User: The target is the bacterial RNA-binding protein KhpA.

Target sequence: MKSLIEDIVKALVDQPGEVQIKEVIGEHAHVLELRVAKDDLGKVIGKGGAHASAIRTLMSAASGKEKKRYILEIIEH

Starting binder: SELRRQRRAFASIILHLFGPLLGVDEEDYRELAHVARNEVDSFDDVEAFLRRLARLAGASPRARADLMRIFRAFRRELQ

Predicted starting complex, target first:
């Protein structure tokens, strides 16, 4: 999951070298904490949050019913 | 099937995220959206879809490589 989201986000942003994902393993979910360059936040979130919503939908679709739940947190400054 | 839905969802979402970014016009976007929802069944279909997206967009070699890297990560995740 982490590698898939990382590759998508790096392709969306102007500064792919600043993309960082930290996976935090919780009791009920894996949390992916996403950091990007400040000027790239809008490219990841998208107008009205449309890009962030699409990425979360992809995460849900890719995880299947037997895999652990994943949560995407976009860390804002 | 669940796998078919996952592959179609992936194709649709990649089109949504990258179609406008890569400069796909409205007519090509509508056709690609129809293909993603109705005509993607296998991983080979997903690969062909992304290559078609890149061609219609006139994507740079780097952008094309990024799409293929994303496809390989998606395939690996579902295997």
């Amino acid at each position: 999951m982490k590698s898939l989201i990382e590759d998508i986000v790096k392709a969306l942003v102007d500064q792919p070298g600043e993309v960082q994902i930290k996976e935090v393993i919780g009791e009920h979910a894996h949390v992916l904490e996403l950091r990007v360059a400040k000027d790239d936040l809008g490219k990841v979130i998208g107008k009205g949050g449309a890009h962030a919503s699409a990425i979360r939908t992809l995460m849900s679709a890719a995880s299947g019913k037997e895999k652990k739940r994943y949560i995407l947190e976009i860390i804002e400054h | 099937s669940e796998l078919r839905r996952q592959r179609r969802a992936f194709a649709s979402i990649i089109l949504h995220l990258f179609g406008p970014l890569l400069g796909v016009d409205e007519e090509d976007y509508r056709e690609l959206a129809h293909v993603a929802r109705n005509e993607v069944d296998s991983f080979d279909d997903v690969e062909a879809f992304l290559r078609r997206l890149a061609r219609l967009a006139g994507a740079s070699p780097r952008a094309r490589a990024d799409l293929m890297r994303i496809f390989r990560a998606f395939r690996r995740e579902l295997q």

All structures and outcomes here come from a prediction model, with no binding measured.

The first mutant combines A9I and I70M in the binder. A9, on helix 1, grazes the target's A61, while I70, on helix 4, rests against its D7 and I8. What happens?

Advisor: Predicted affinity is higher, making this the running best. I9 sits firmly against A61, and M70 keeps the same partners. The binder's I14 gains the target's I8, while its L21 loses the target's L12. Better nonpolar coverage of A61 may help, though this pair alone cannot assign credit.

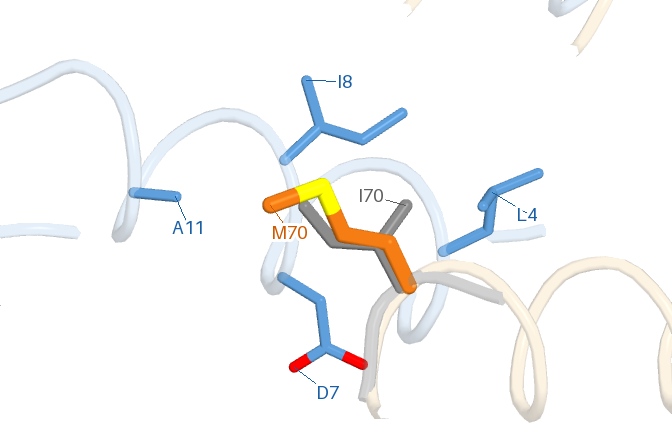
I70M beside target L4, D7, I8 and A11, with the old side chain gray, the new one orange and target residues blue. The close-ups each come from a single predicted structure, whose polar contacts are dashed; the text goes by what most predictions agree on, which may be fewer bonds.

User: What about I9E with V24L? I9 covers the target's A61, and V24 is in a loop with no lasting target contact.

Advisor: The mutant ranks worse. E9 reaches the target's T57 as well as A61, and L24 stays off the interface. A charge may be poorly suited to covering alanine's methyl group, although the loop mutation could also contribute.

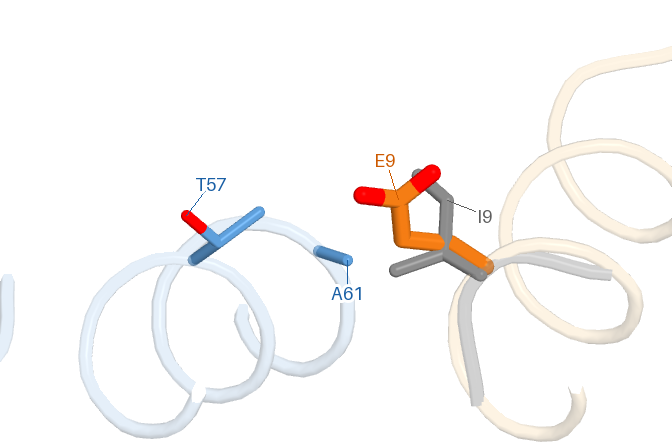
I9E with target T57 and A61.

User: M70 lies against the target's D7 and I8. Suppose M70I restores the original residue?

Advisor: Predicted affinity rises, giving a new running best. I70 meets the same residues, and the binder's I14 loses the target's I8. The contacts don't explain the gain, though isoleucine's lower flexibility might. Only A9I now differs from the start, so it accounts for the earlier improvement.

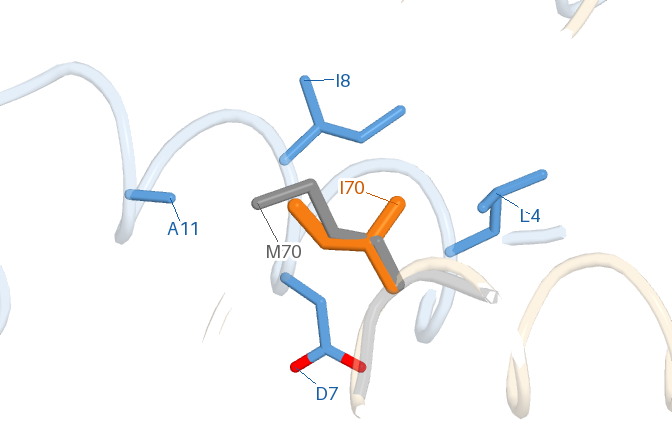
M70I among target L4, D7, I8 and A11.

User: How do F10M and R69K fare together? F10 leans on the target's L58, and R69 on its D7.

Advisor: They rank far worse. M10 still meets L58, but K69 only brushes D7, and the binder's Q6 stops resting against the target's A61. A flexible methionine may replace a broad aromatic ring poorly, but either mutation could be responsible.

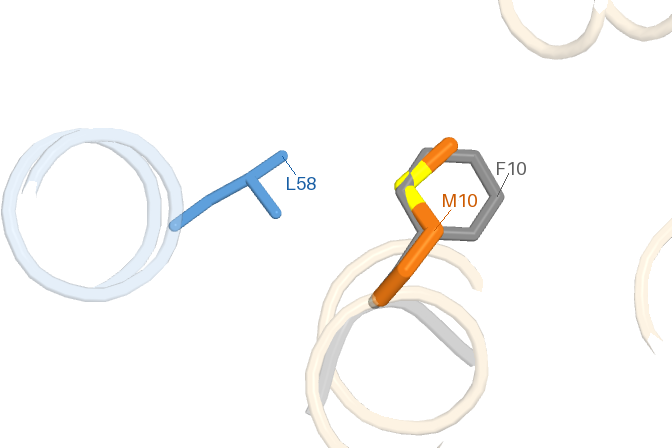
F10M next to target L58.

User: Next are I13V and E26P. I13 touches the target's A54, T57 and L58, while E26, on helix 2, has no stable contact with it.

Advisor: This mutant ranks better and becomes the running best, carrying both mutations forward with A9I. V13 keeps A54 and L58 but leaves T57, and the binder's F74 now reaches L58. The smaller side chain may let the helices settle more snugly. Proline, still away from the target, might instead stiffen the binder, and the two effects aren't separated.

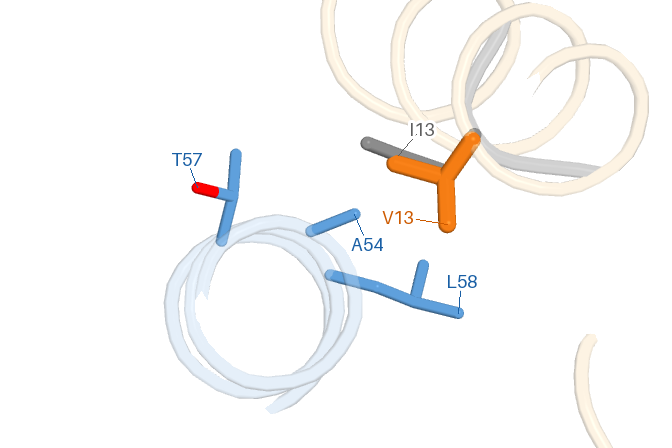
I13V facing target A54, T57 and L58.

User: And F18I with F74Y? F18 spans the target's I8, A11 and L12, and F74 contacts its L58.

Advisor: Predicted affinity is much lower. I18 loses I8 and only skims A11 and L12, while Y74 trades L58 for the target's L4. The binder's I14 picks up I8, but its D66 leaves A11. Isoleucine probably cannot fill the ring's space, and tyrosine's hydroxyl may add to the cost.

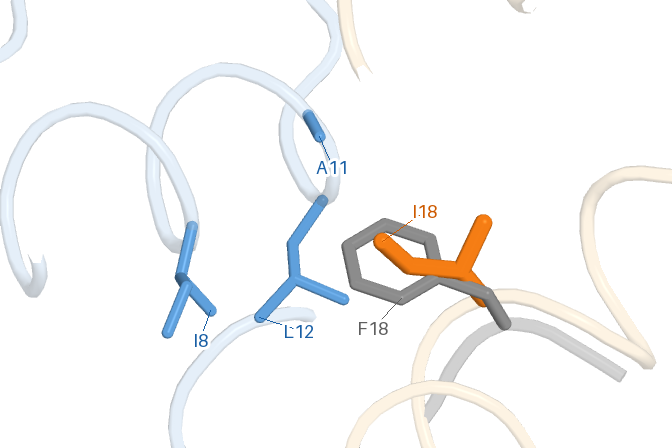
F18I beside target I8, A11 and L12.

User: What if F18, over that same patch, undergoes F18Y, together with R76L? R76 has just a glancing contact with the target's S3.

Advisor: The mutant ranks worse. Y18 keeps A11 and L12 and forms a hydrogen bond to the backbone of the target's I8, while L76 makes no consistent contact. Burying a hydroxyl in this greasy patch may cost more than the bond returns, though R76L's share is unknown.

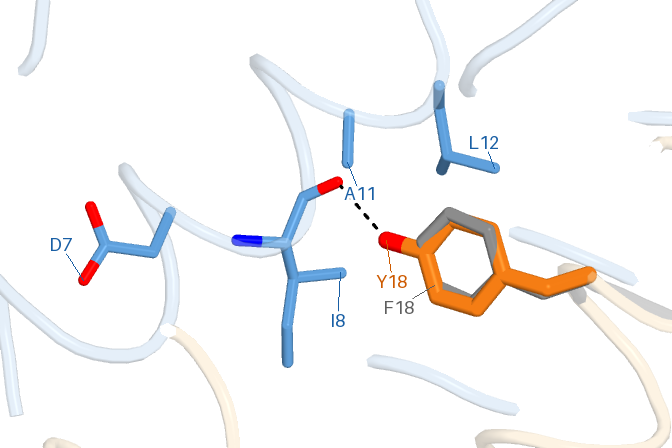
F18Y with target D7, I8, A11 and L12.

User: Consider Q6G and H16F. Q6 lies against the target's A61 and hydrogen-bonds to its backbone. H16 lightly touches the target's A50, H51 and A54.

Advisor: Predicted affinity is about the same, so the running best stands. G6 loses the hydrogen bond and hardly reaches A61, whereas F16 settles against A50, H51 and A54. The binder's I14 also meets the target's I8. A loss and a gain may cancel, or neither mutation may matter much.

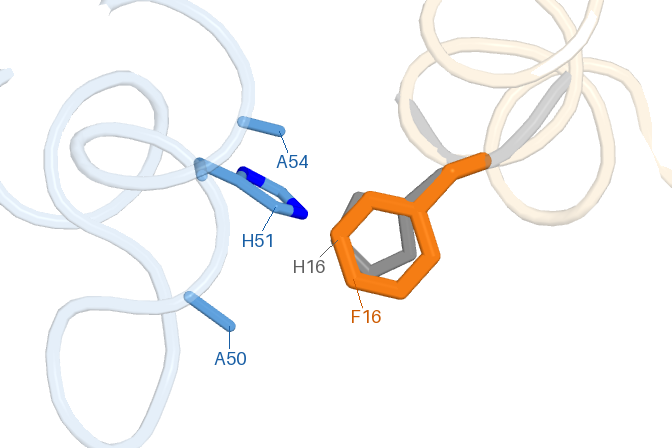
H16F alongside target A50, H51 and A54.

User: How about V13A with R69K? V13 contacts the target's A54 and L58, and R69 its D7.

Advisor: That pair ranks worse. A13 retains only L58, while K69 stays against D7 and forms a salt bridge with it. The binder's I14 gains L58 and its H16 and L17 gain A54, but its F74 loses L58. Alanine may be too small here. R69K appears in another poorer mutant too, so it may share the blame despite the salt bridge.

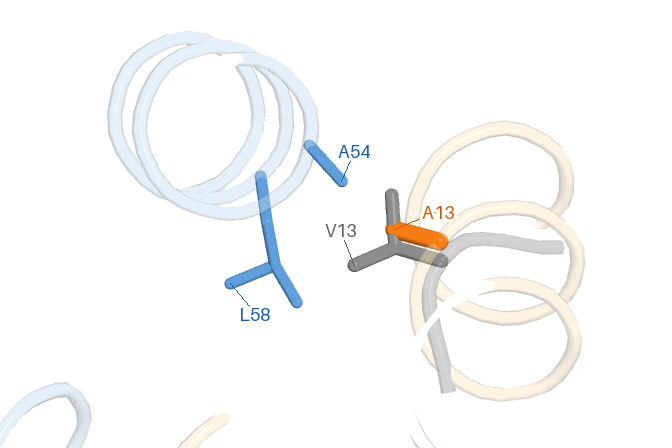
V13A near target A54 and L58.

User: L17 nestles among the target's L12, H51 and I55, and I70 sits against its D7 and I8. What do L17S and I70E do?

Advisor: The mutant ranks far worse. The model cannot place it on the target with confidence, so no new contacts can be described. Both mutations put polar groups where hydrophobic ones fit, and glutamate might also be repelled by the target's D7.

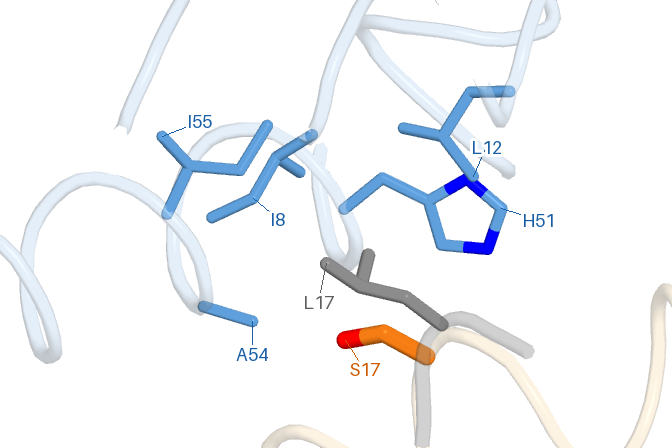
L17S near target I8, L12, H51, A54 and I55, with the mutant overlaid on the earlier design's pose.

User: What about E77D alone? E77, on helix 4, rests against the target's M1 and hydrogen-bonds to its backbone.

Advisor: Predicted affinity drops. D77 keeps that bond and adds a backbone hydrogen bond with the target's K67, but no longer lies against M1. The binder's F74 loses the target's L58, while its I14 gains the target's I8. With the charge unchanged, glutamate's extra carbon seems to supply useful reach.

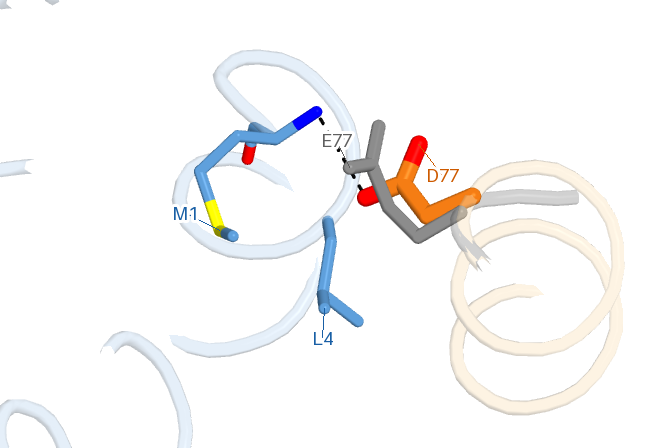
E77D with target M1 and L4.

User: Now take I9Q and V13I. I9 covers the target's A61, and V13 meets its A54 and L58.

Advisor: This one ranks much worse. Q9 makes only faint contact with A61. I13 regains the target's T57, and the binder's F74 loses L58. The result fits a preference for a hydrophobic residue at 9 and for valine at 13, without showing which matters more.

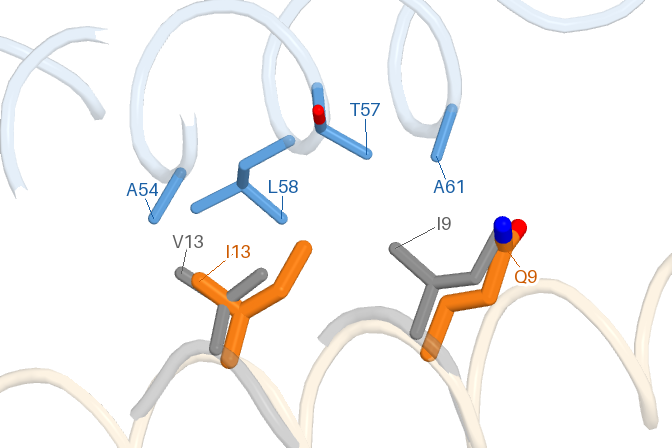
V13I and I9Q with target A54, T57, L58 and A61.

User: What happens with V13W and R76N? Again V13 is against the target's A54 and L58, and R76 brushes its S3.

Advisor: Predicted affinity is far lower. W13 touches A54, T57 and L58, and N76 has no persistent partner. The binder's F74 shifts from L58 to the target's A62, its L21 loses the target's L12, and its I14 and L17 gain L58 and A54, respectively. This rearrangement suggests that tryptophan crowds the interface, though R76N may contribute.

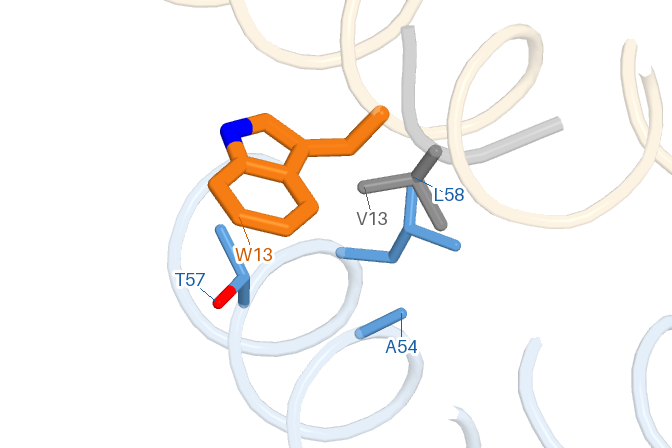
V13W against target A54, T57 and L58.

User: And L17T with F18K? L17 contacts the target's L12, H51 and I55, and F18 its I8, A11 and L12.

Advisor: They rank far worse, and no reliable bound arrangement emerges. A small polar residue and a charged one replace neighboring hydrophobic side chains, which probably dismantles the nonpolar cluster around the target's L12.

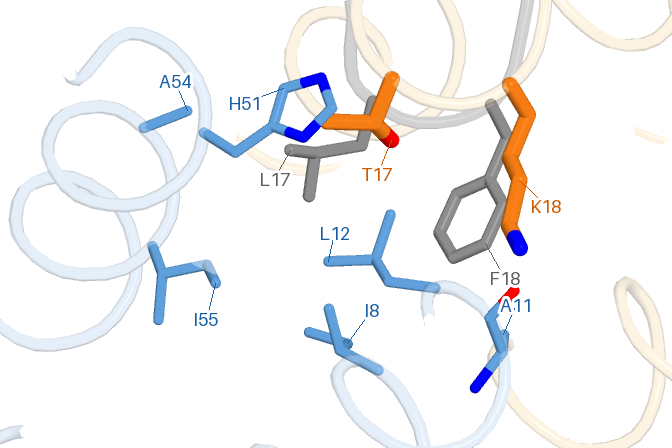
L17T and F18K with target I8, A11, L12, H51, A54 and I55.

User: F10 leans on the target's L58. How does F10I do by itself?

Advisor: Predicted affinity falls sharply. I10 still touches L58, so the contacts alone don't explain it. Together with the F10M mutant, this suggests that the ring's size and flat shape matter beyond being hydrophobic.

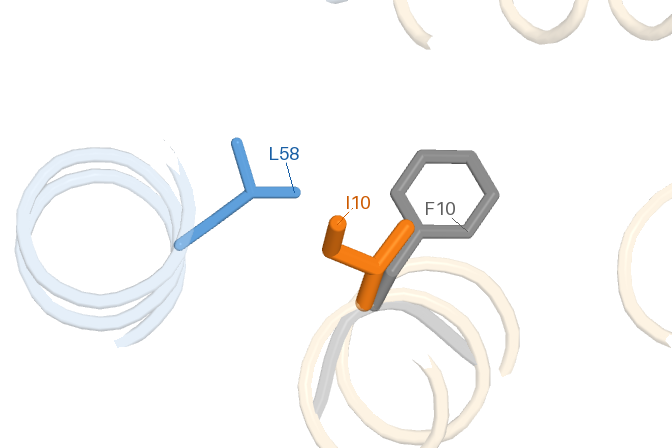
F10I beside target L58.

User: What about L17A alone, where L17 fits among the target's L12, H51 and I55?

Advisor: It ranks far worse. A17 loses I55 and scarcely reaches L12 and H51. The binder's L21 also loses L12, while its H16 gains the target's A50. Alanine is nonpolar and suits helices, so the likely problem is the space left empty. Serine and threonine are also smaller than leucine, which fits their results.

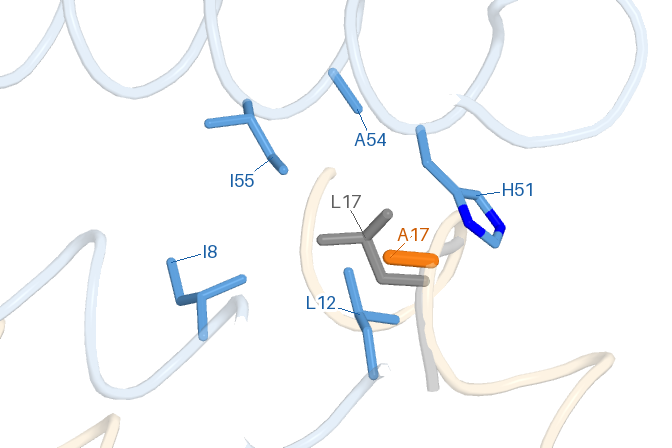
L17A among target I8, L12, H51, A54 and I55.

User: Which design is best overall, and what does this target want from a binder?

Advisor: The best carries A9I, I13V and E26P. It ranks far better than the start, and its interface is predicted with confidence.

Final binder: SELRRQRRIFASVILHLFGPLLGVDPEDYRELAHVARNEVDSFDDVEAFLRRLARLAGASPRARADLMRIFRAFRRELQ

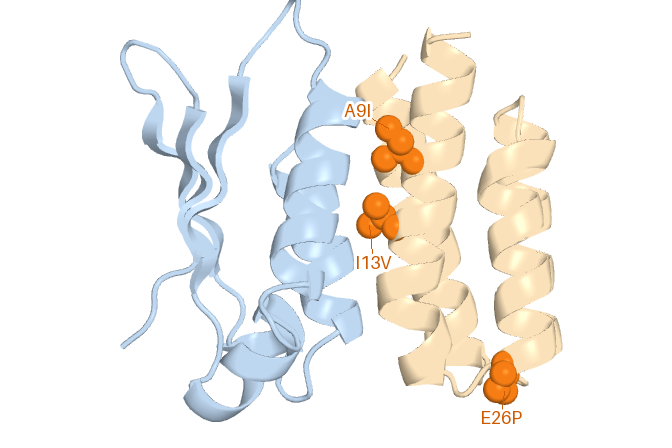
The whole final complex, with the target pale blue, the binder pale orange and side chains that differ from the start as orange spheres.

The predictions favor closely fitted hydrophobic side chains on binder helices 1 and 4, covering two helical stretches of the target. The clearest evidence, from single mutations, supports phenylalanine at binder position 10 against the target's L58, leucine at 17 among its L12, H51 and I55, and isoleucine at 9 over its A61. On helix 4, isoleucine is preferred to methionine at 70, beside the target's D7 and I8, and glutamate to aspartate at 77, beside its M1.

Paired mutations suggest, less firmly, phenylalanine at binder position 18 over the target's I8, A11 and L12, valine at 13 against its A54 and L58, phenylalanine at 74 near its L58, and arginine at 69 beside its D7.

The predictions argue against shrinking the binder's L17, replacing its F10 or F18 rings, going much larger or smaller at 13, and putting polar or charged groups at 9, 17, 18 or 70. Mutants that gain a hydrogen bond or salt bridge still rank worse here, so preserving the nonpolar fit appears to matter more.